The starting design was a 63-residue minibinder that laid two helices against a Rho-GAP domain-containing protein.

Target sequence: GRAEEASGAAGSLSRTGTAVVAAAAPPPVQGRGARCLERAPGASGNSAAARKAFTLPDLTEQFSPPDIAPPLLIKILEAIEKKGLECATLYRSQGSSCIAELRQVLECELSTADFESVDVQTLSDALKRYLLDLPNPVIPLSVSSEMISIAQDLQNSEEYAHLLKKLIRSPNIPHQYWLTLQYLLKHFFRLCQISSKNLLNARSVAEIFSPLLFKFQILR

Starting binder sequence: MSKKRLKEAEKVLKKIYYDALLRLIIDYAVEEGKKRTKEEKEQIERDFQIFKKLAKIYKELMQ

Predicted structure:
Amino acid sequence: GRAEEASGAAGSLSRTGTAVVAAAAPPPVQGRGARCLERAPGASGNSAAARKAFTLPDLTEQFSPPDIAPPLLIKILEAIEKKGLECATLYRSQGSSCIAELRQVLECELSTADFESVDVQTLSDALKRYLLDLPNPVIPLSVSSEMISIAQDLQNSEEYAHLLKKLIRSPNIPHQYWLTLQYLLKHFFRLCQISSKNLLNARSVAEIFSPLLFKFQILR
Amino acid sequence: MSKKRLKEAEKVLKKIYYDALLRLIIDYAVEEGKKRTKEEKEQIERDFQIFKKLAKIYKELMQ
């Protein structure tokens, strides 16, 4: 005999069992709902409009100089880098976390947050949900449209890189978007440095994150 | 030729197209402030030329 059917339930014992905390209201901890009652909507779906699971402020409201990125994003990525940077399954699974698990990360009190105790799959899912649920994508449509338009008239990649940097840093775009993108790109760079362990490279990272950073529907 | 198949084809092409764009952005960011080898520079140039072709194909198929 063995209990292979229940292995997922055993893994949940390390969780605090924290009651649901809603982001939009200053909710007290409500009574304990069943852990993992419902998968978060739409993160991996091919529906025309992925439903938001969480209400997040715009990037311009999440931080201000001298912050280098949104504080929640920093904590998530620092925890991933401590625990998961060498993990061969990082970012590769389709989201499996329930809404209660995601809420523990996305709606926590940052001053008391301990994301190093959160499993890597939950942190991965939370990052993807964070990017998806932003009111405006990290790379706004106006910016991505211009990136595409200017490429057709250019002959080489060095010219394109120069114009991309200028476009992203344009005074018409709130600086918080550039800082957030920059922080994410540094994370992707560190992943690619250890591709032999995590099996991620620029191509696979782009395939995973393009729908999240540009916010478009993907075919499943 | 059905509406459903056309919409599915559009989604696939959009995915390939944006994947290529983000790959370029990552390639450019990876080498910010650091020296690139000749091989890395050549790969980035190839990625750029592929991206231009994909963008052109996408535009032609979506008209």

The binder's first helix set L21, L22, I25 and I26 against a largely nonpolar surface that included target M147, L185, F188, F209 and F214. Its second helix used E45, F48, Q49, F51 and K52 to cover the target stretch from A151 to Y160. All structures and binding effects here are model predictions, and none was observed in an experiment.

The first mutant was Y17F, on the first helix, and its predicted affinity fell relative to the starting design. The tyrosine had rested against target I148, while the phenylalanine also reached S144, F214 and F216 in a different pose. These broader contacts did not explain the loss, and the start remained the incumbent.

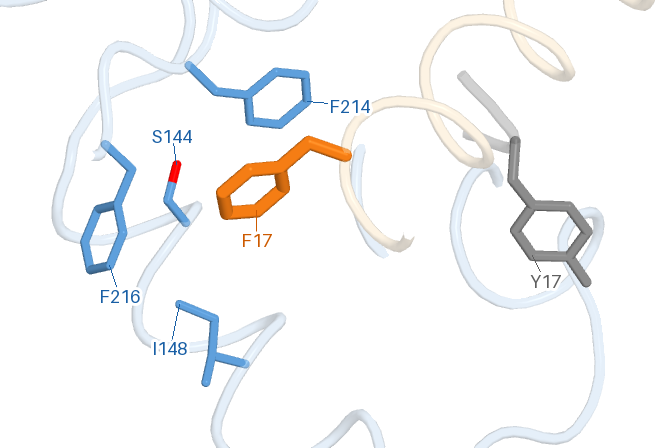
Y17F near target S144, I148, F214 and F216, with the old binder overlaid on the new pose (old side chain gray, new orange, target residues blue). In every panel, a dashed line is a polar contact in that particular model; the description keeps to bonds found in a majority of the models.

Introducing Y18W+L22V+E45A+F51L gave much looser predicted binding. In the incumbent, binder L22 nestled among target A206, F209, S210 and L213, E45 hydrogen-bonded to target S157, and Y18 and F51 met aromatic target residues. The mutant could not be placed reliably. Shortening side chains on both helices may have removed too much support, but no single replacement could be blamed.

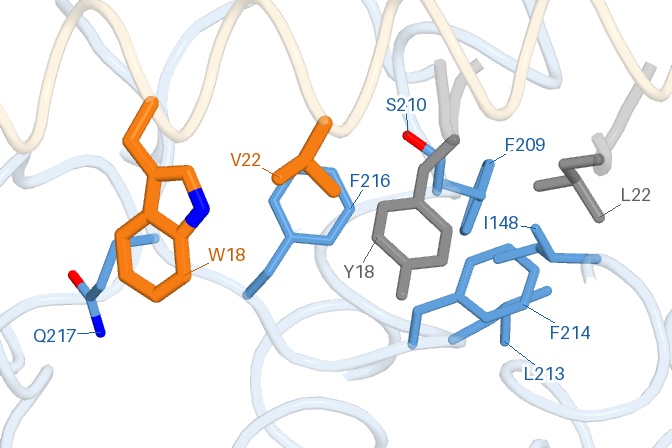
Y18W and L22V overlaid on the earlier pose, near target F209, L213, F214 and F216.

The K15L+Y17V+L21M+R23D mutant was predicted to bind far less tightly than the incumbent. Binder K15 had donated a hydrogen bond to the backbone of target E207, which a leucine side chain cannot do, and Y17 and L21 had made nonpolar contacts. R23D might have been expected to relieve repulsion from target R203, but with no dependable pose, its effect could not be read.

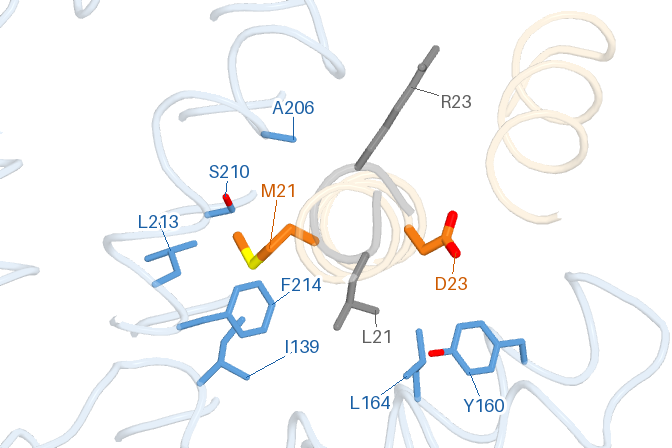
L21M and R23D overlaid on the earlier pose, near target Y160, A206, S210 and F214.

Y18A produced essentially unaltered predicted binding and was not kept. The tyrosine had lain against target F214 and F216. Alanine retained only F214, while binder E31 picked up target F189. The large ring appeared dispensable in this background.

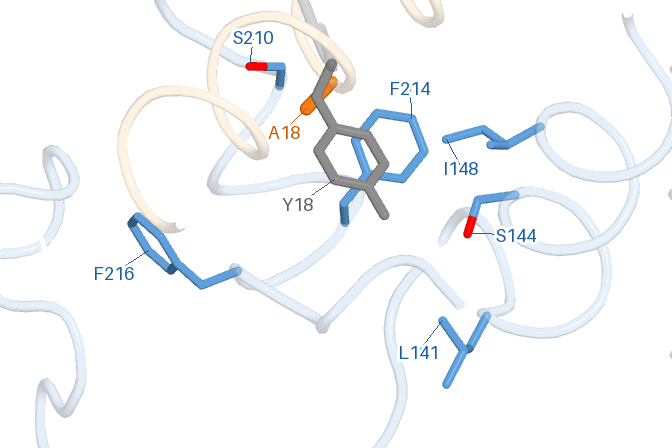
Y18A beside target I148, F214 and F216.

F48Y, on the second helix, left the modelled hold on the target about as it was. The tyrosine hydrogen-bonded to the backbone of target A151 and stayed against N156, S157 and Y160, but lost L154. With contacts also gained and lost elsewhere, the changes may have cancelled, and F48 stayed.

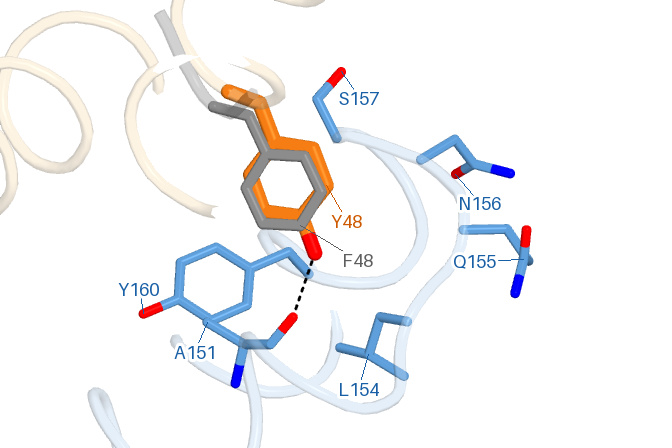
F48Y among target A151, L154, N156, S157 and Y160.

For F51H, computed affinity stayed roughly level with the incumbent. Histidine kept the contact with target Y160 and added a hydrogen bond to it, but gave up A151, while binder L21 and I25 lost target M147. Trading nonpolar contact for a polar bond apparently gained nothing, and F51 was retained.

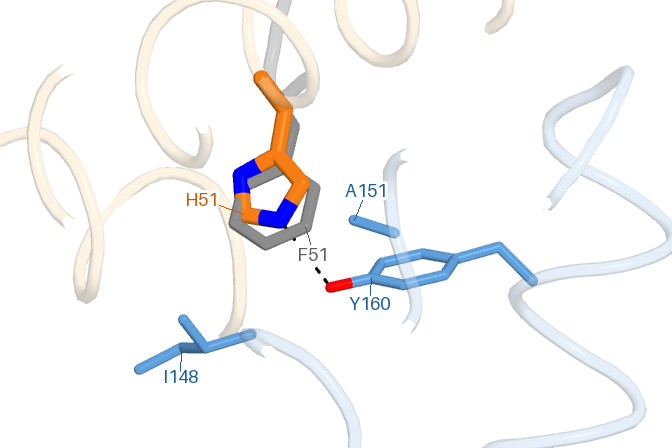
F51H beside target I148, A151 and Y160.

With K11Y+K14R+K15R+E45D introduced, predicted binding loosened. The pose shifted, binder Y11 reached target I218, and R14 kept the lysine's contact with target F216. R15 preserved the bond to the target E207 backbone but lost P211. The shorter D45 still bonded to target S157, though no longer to its backbone, and left N156. These losses may have outweighed the gains.

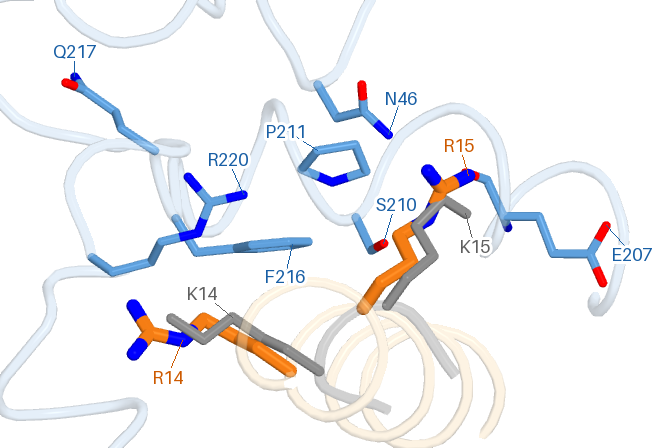
K15R and K14R near target E207, P211 and F216.

The A55V mutant was predicted to bind far more tightly than the incumbent. On the second helix, alanine had only grazed target Q152, whereas valine settled against both Q152 and I148. Its two extra methyl groups probably filled a gap and buried more of the nonpolar isoleucine. Made alone, this replacement could take the credit, and the mutant became the incumbent.

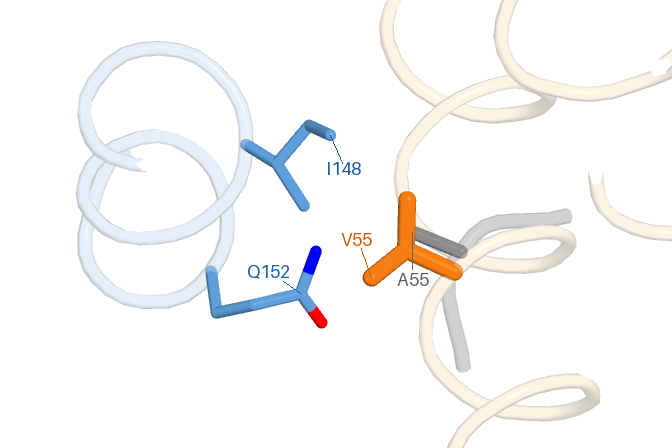
A55V beside target I148 and Q152.

On that background, K14R+V30Q+E32D+K35E produced tighter predicted binding. In a shifted pose, binder R14 lay against target F216, which the lysine had only brushed in the incumbent, and Q30 kept the contact with target F189. In the binder's loop, D32 gave up a salt bridge to target R169, and position 35 made no lasting contact before or after. Arginine's flat, charged end suits aromatic rings and may have helped, although it was not tested alone. All four replacements were carried forward.

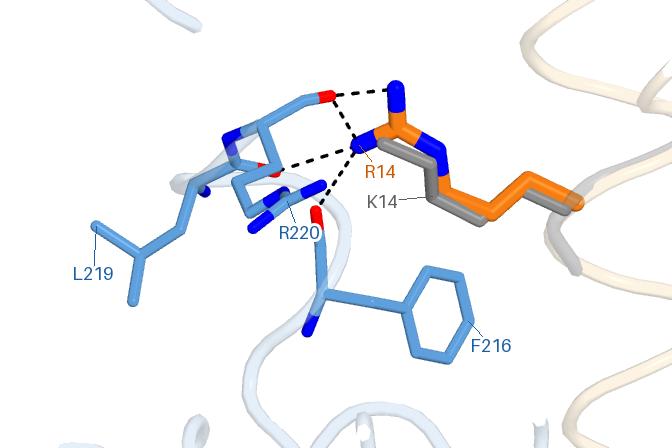
K14R near target F216, L219 and R220.

K15E left the modelled hold looser than the new incumbent's. The pose moved, and glutamate kept target F216 but lost P211 and the hydrogen bond to the E207 backbone. A carboxylate cannot donate to a backbone carbonyl, and it may also have been repelled by the acidic side chain of E207.

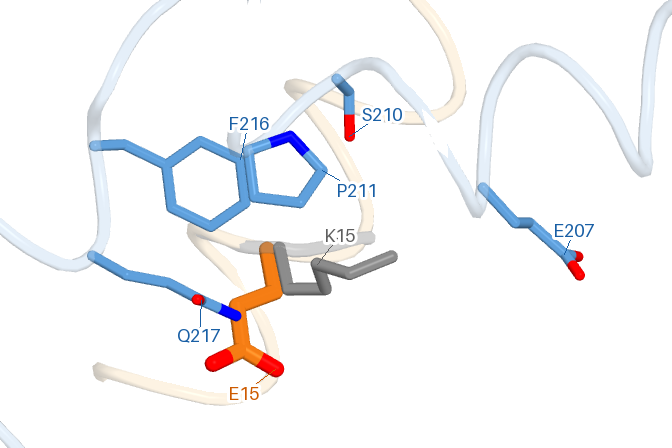
K15E near target E207, P211 and F216.

For D19Q+Y28I+Q30M+M62A, predicted affinity fell. Binder Q19 removed a like-charge pairing with target E207 but lost the hydrogen bond to S210. In the shifted pose, I28 touched target A161 and K165, abandoning the tyrosine's bonds to S157 and its contacts with Y160 and L164. M30 still met target F189, and position 62 stayed off the interface. The lost hydrogen bonds were a plausible cause.

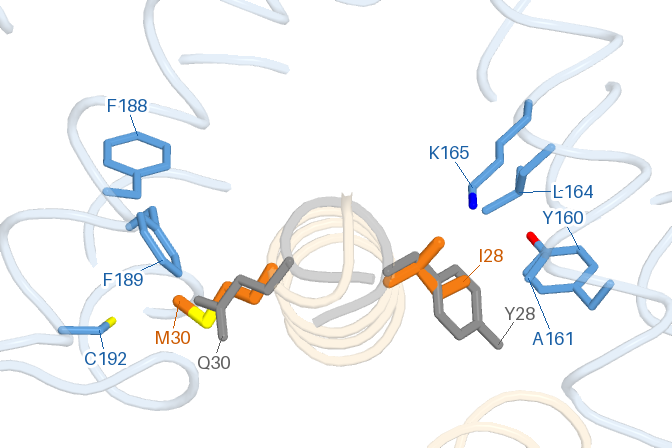
Y28I and Q30M near target Y160, A161, K165 and F189.

Introducing K15I+Y28K+E45Q+K56Y gave looser computed binding. The binder shifted, I15 made no stable contact, and K28 lay against target L185 and K186, away from the tyrosine's site at S157. Binder Q45 bonded to the backbone of target Q155 in place of S157, and Y56 leaned on target Q152. The new contacts apparently did not repay the losses at binder positions 15 and 28.

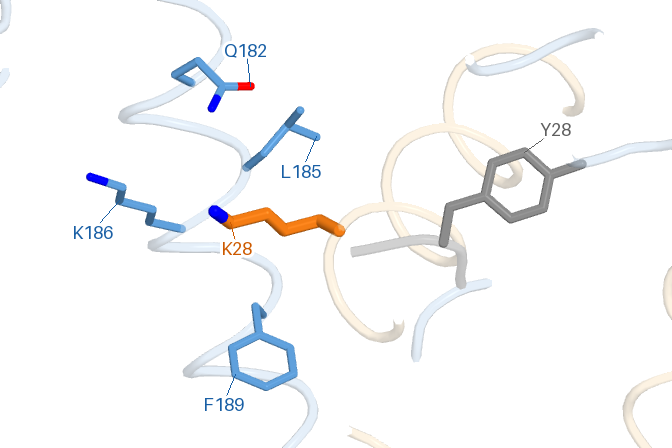
Y28K near target Q182, L185, K186 and F189, with the old binder overlaid on the new pose.

The Y28F+Q49L+F51V+V55Y mutant was predicted to bind much less tightly than the incumbent. Binder F28 kept the ring's packing but, lacking a hydroxyl, lost the bonds to target S157. L49 lost the bond to the target Q155 backbone, and V51 let go of target I148 and Y160, scarcely reaching A151. Y55 met the same partners as valine. Polar and nonpolar losses came together, so their shares could not be separated.

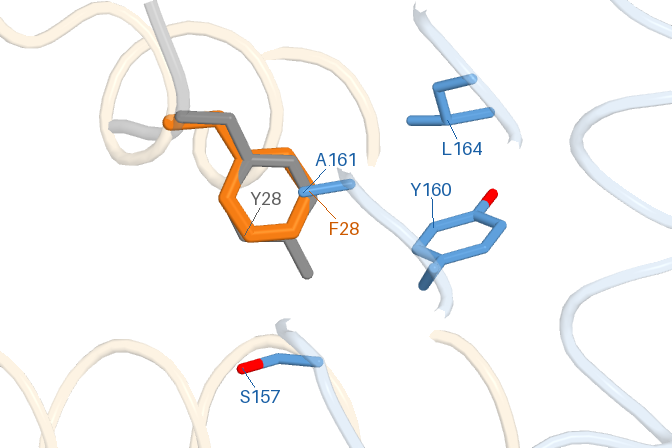
Y28F among target S157, Y160, A161 and L164.

A29L produced little change in predicted binding and was set aside. Near the end of the first helix, alanine had touched target L185, and leucine touched F189 instead. This looked like an even exchange of nonpolar partners.

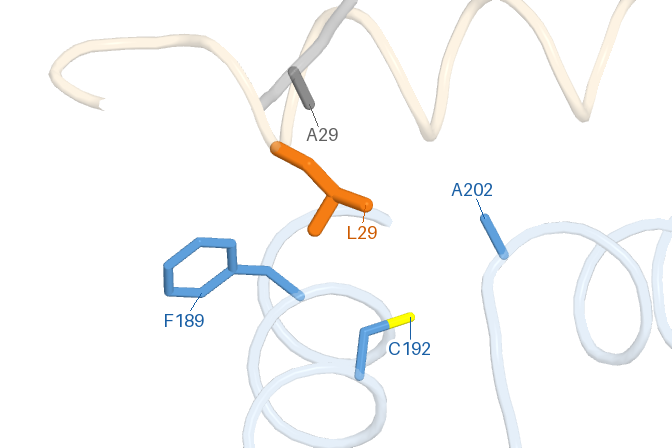
A29L near target F189, C192 and A202, with the old binder overlaid on the new pose.

R14K+Y18A+Q30V+D32E left the modelled hold far looser. In a shifted pose, binder K14 traded target F216 for L219, and A18 lost target I148 and F216 while keeping F214. V30 met target L185 and F189, and E32 only skimmed target K165. Y18A had been tolerated earlier, but here it accompanied the reversal of three retained replacements. Withdrawing positions 14 and 18 from target F216 together may have been costly.

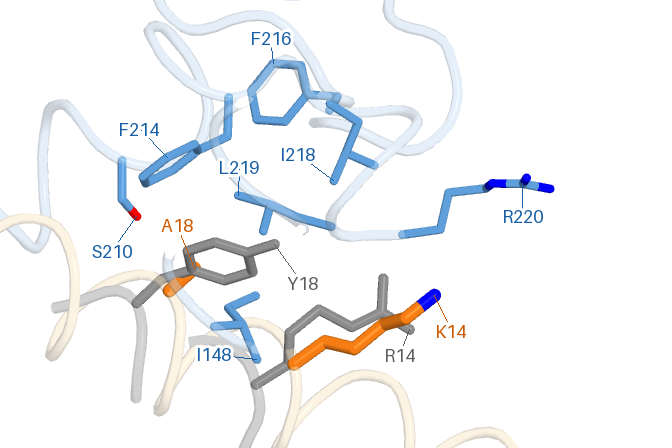
Y18A and R14K near target I148, F214, F216 and L219.

For L21V, predicted affinity fell steeply. From the first helix, leucine had spanned target M147, Y160 and F214, whereas valine reached only F214. Both side chains are nonpolar, so the likely problem was reach and shape, perhaps compounded by valine's weaker preference for helices.

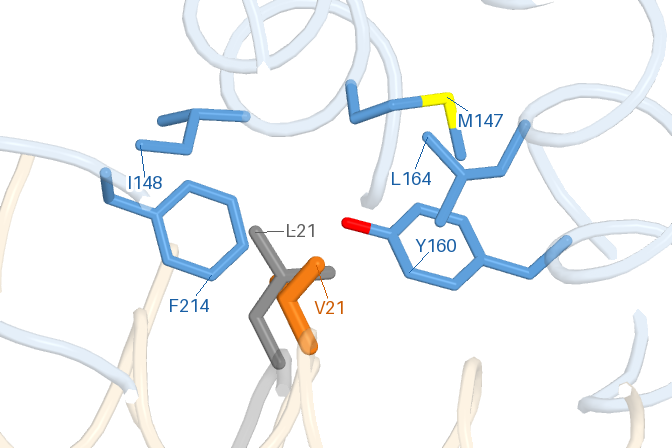
L21V among target M147, Y160 and F214.

The best design overall was therefore K14R+V30Q+E32D+K35E+A55V, which had a confidently modelled interface and was predicted to bind far more tightly than the start.

Final binder sequence: MSKKRLKEAEKVLRKIYYDALLRLIIDYAQEDGKERTKEEKEQIERDFQIFKKLVKIYKELMQ

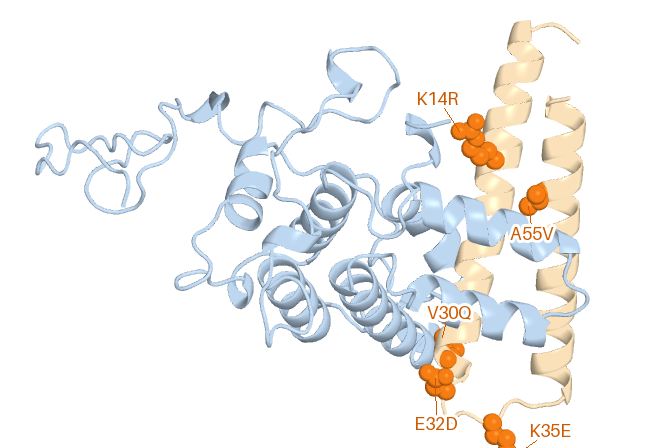
The whole final complex, with the target pale blue, the binder pale orange and side chains that differ from the start as orange spheres.

Against this target, the predictions favored nonpolar side chains long enough to reach their partners. The clearest cases were leucine at binder position 21, bridging target M147, Y160 and F214, and valine at 55, against target I148 and Q152. Binder L22, I25 and I26 completed the modelled core, though none was varied alone. Around it, the predictions favored lysine at 15 as a donor to the target E207 backbone. Combined mutants gave weaker support for tyrosine at 28 bonding to target S157, arginine at 14 against target F216, and polar residues at 45 and 49 that reach the target backbone.

Rings at binder positions 48 and 51 lay against target Y160 and tolerated polar versions without gain, and extra bulk at 29 added nothing. The predictions argued against shortening L21, placing an acid at 15, removing the hydroxyl of Y17, or stripping contacts from both helices at once.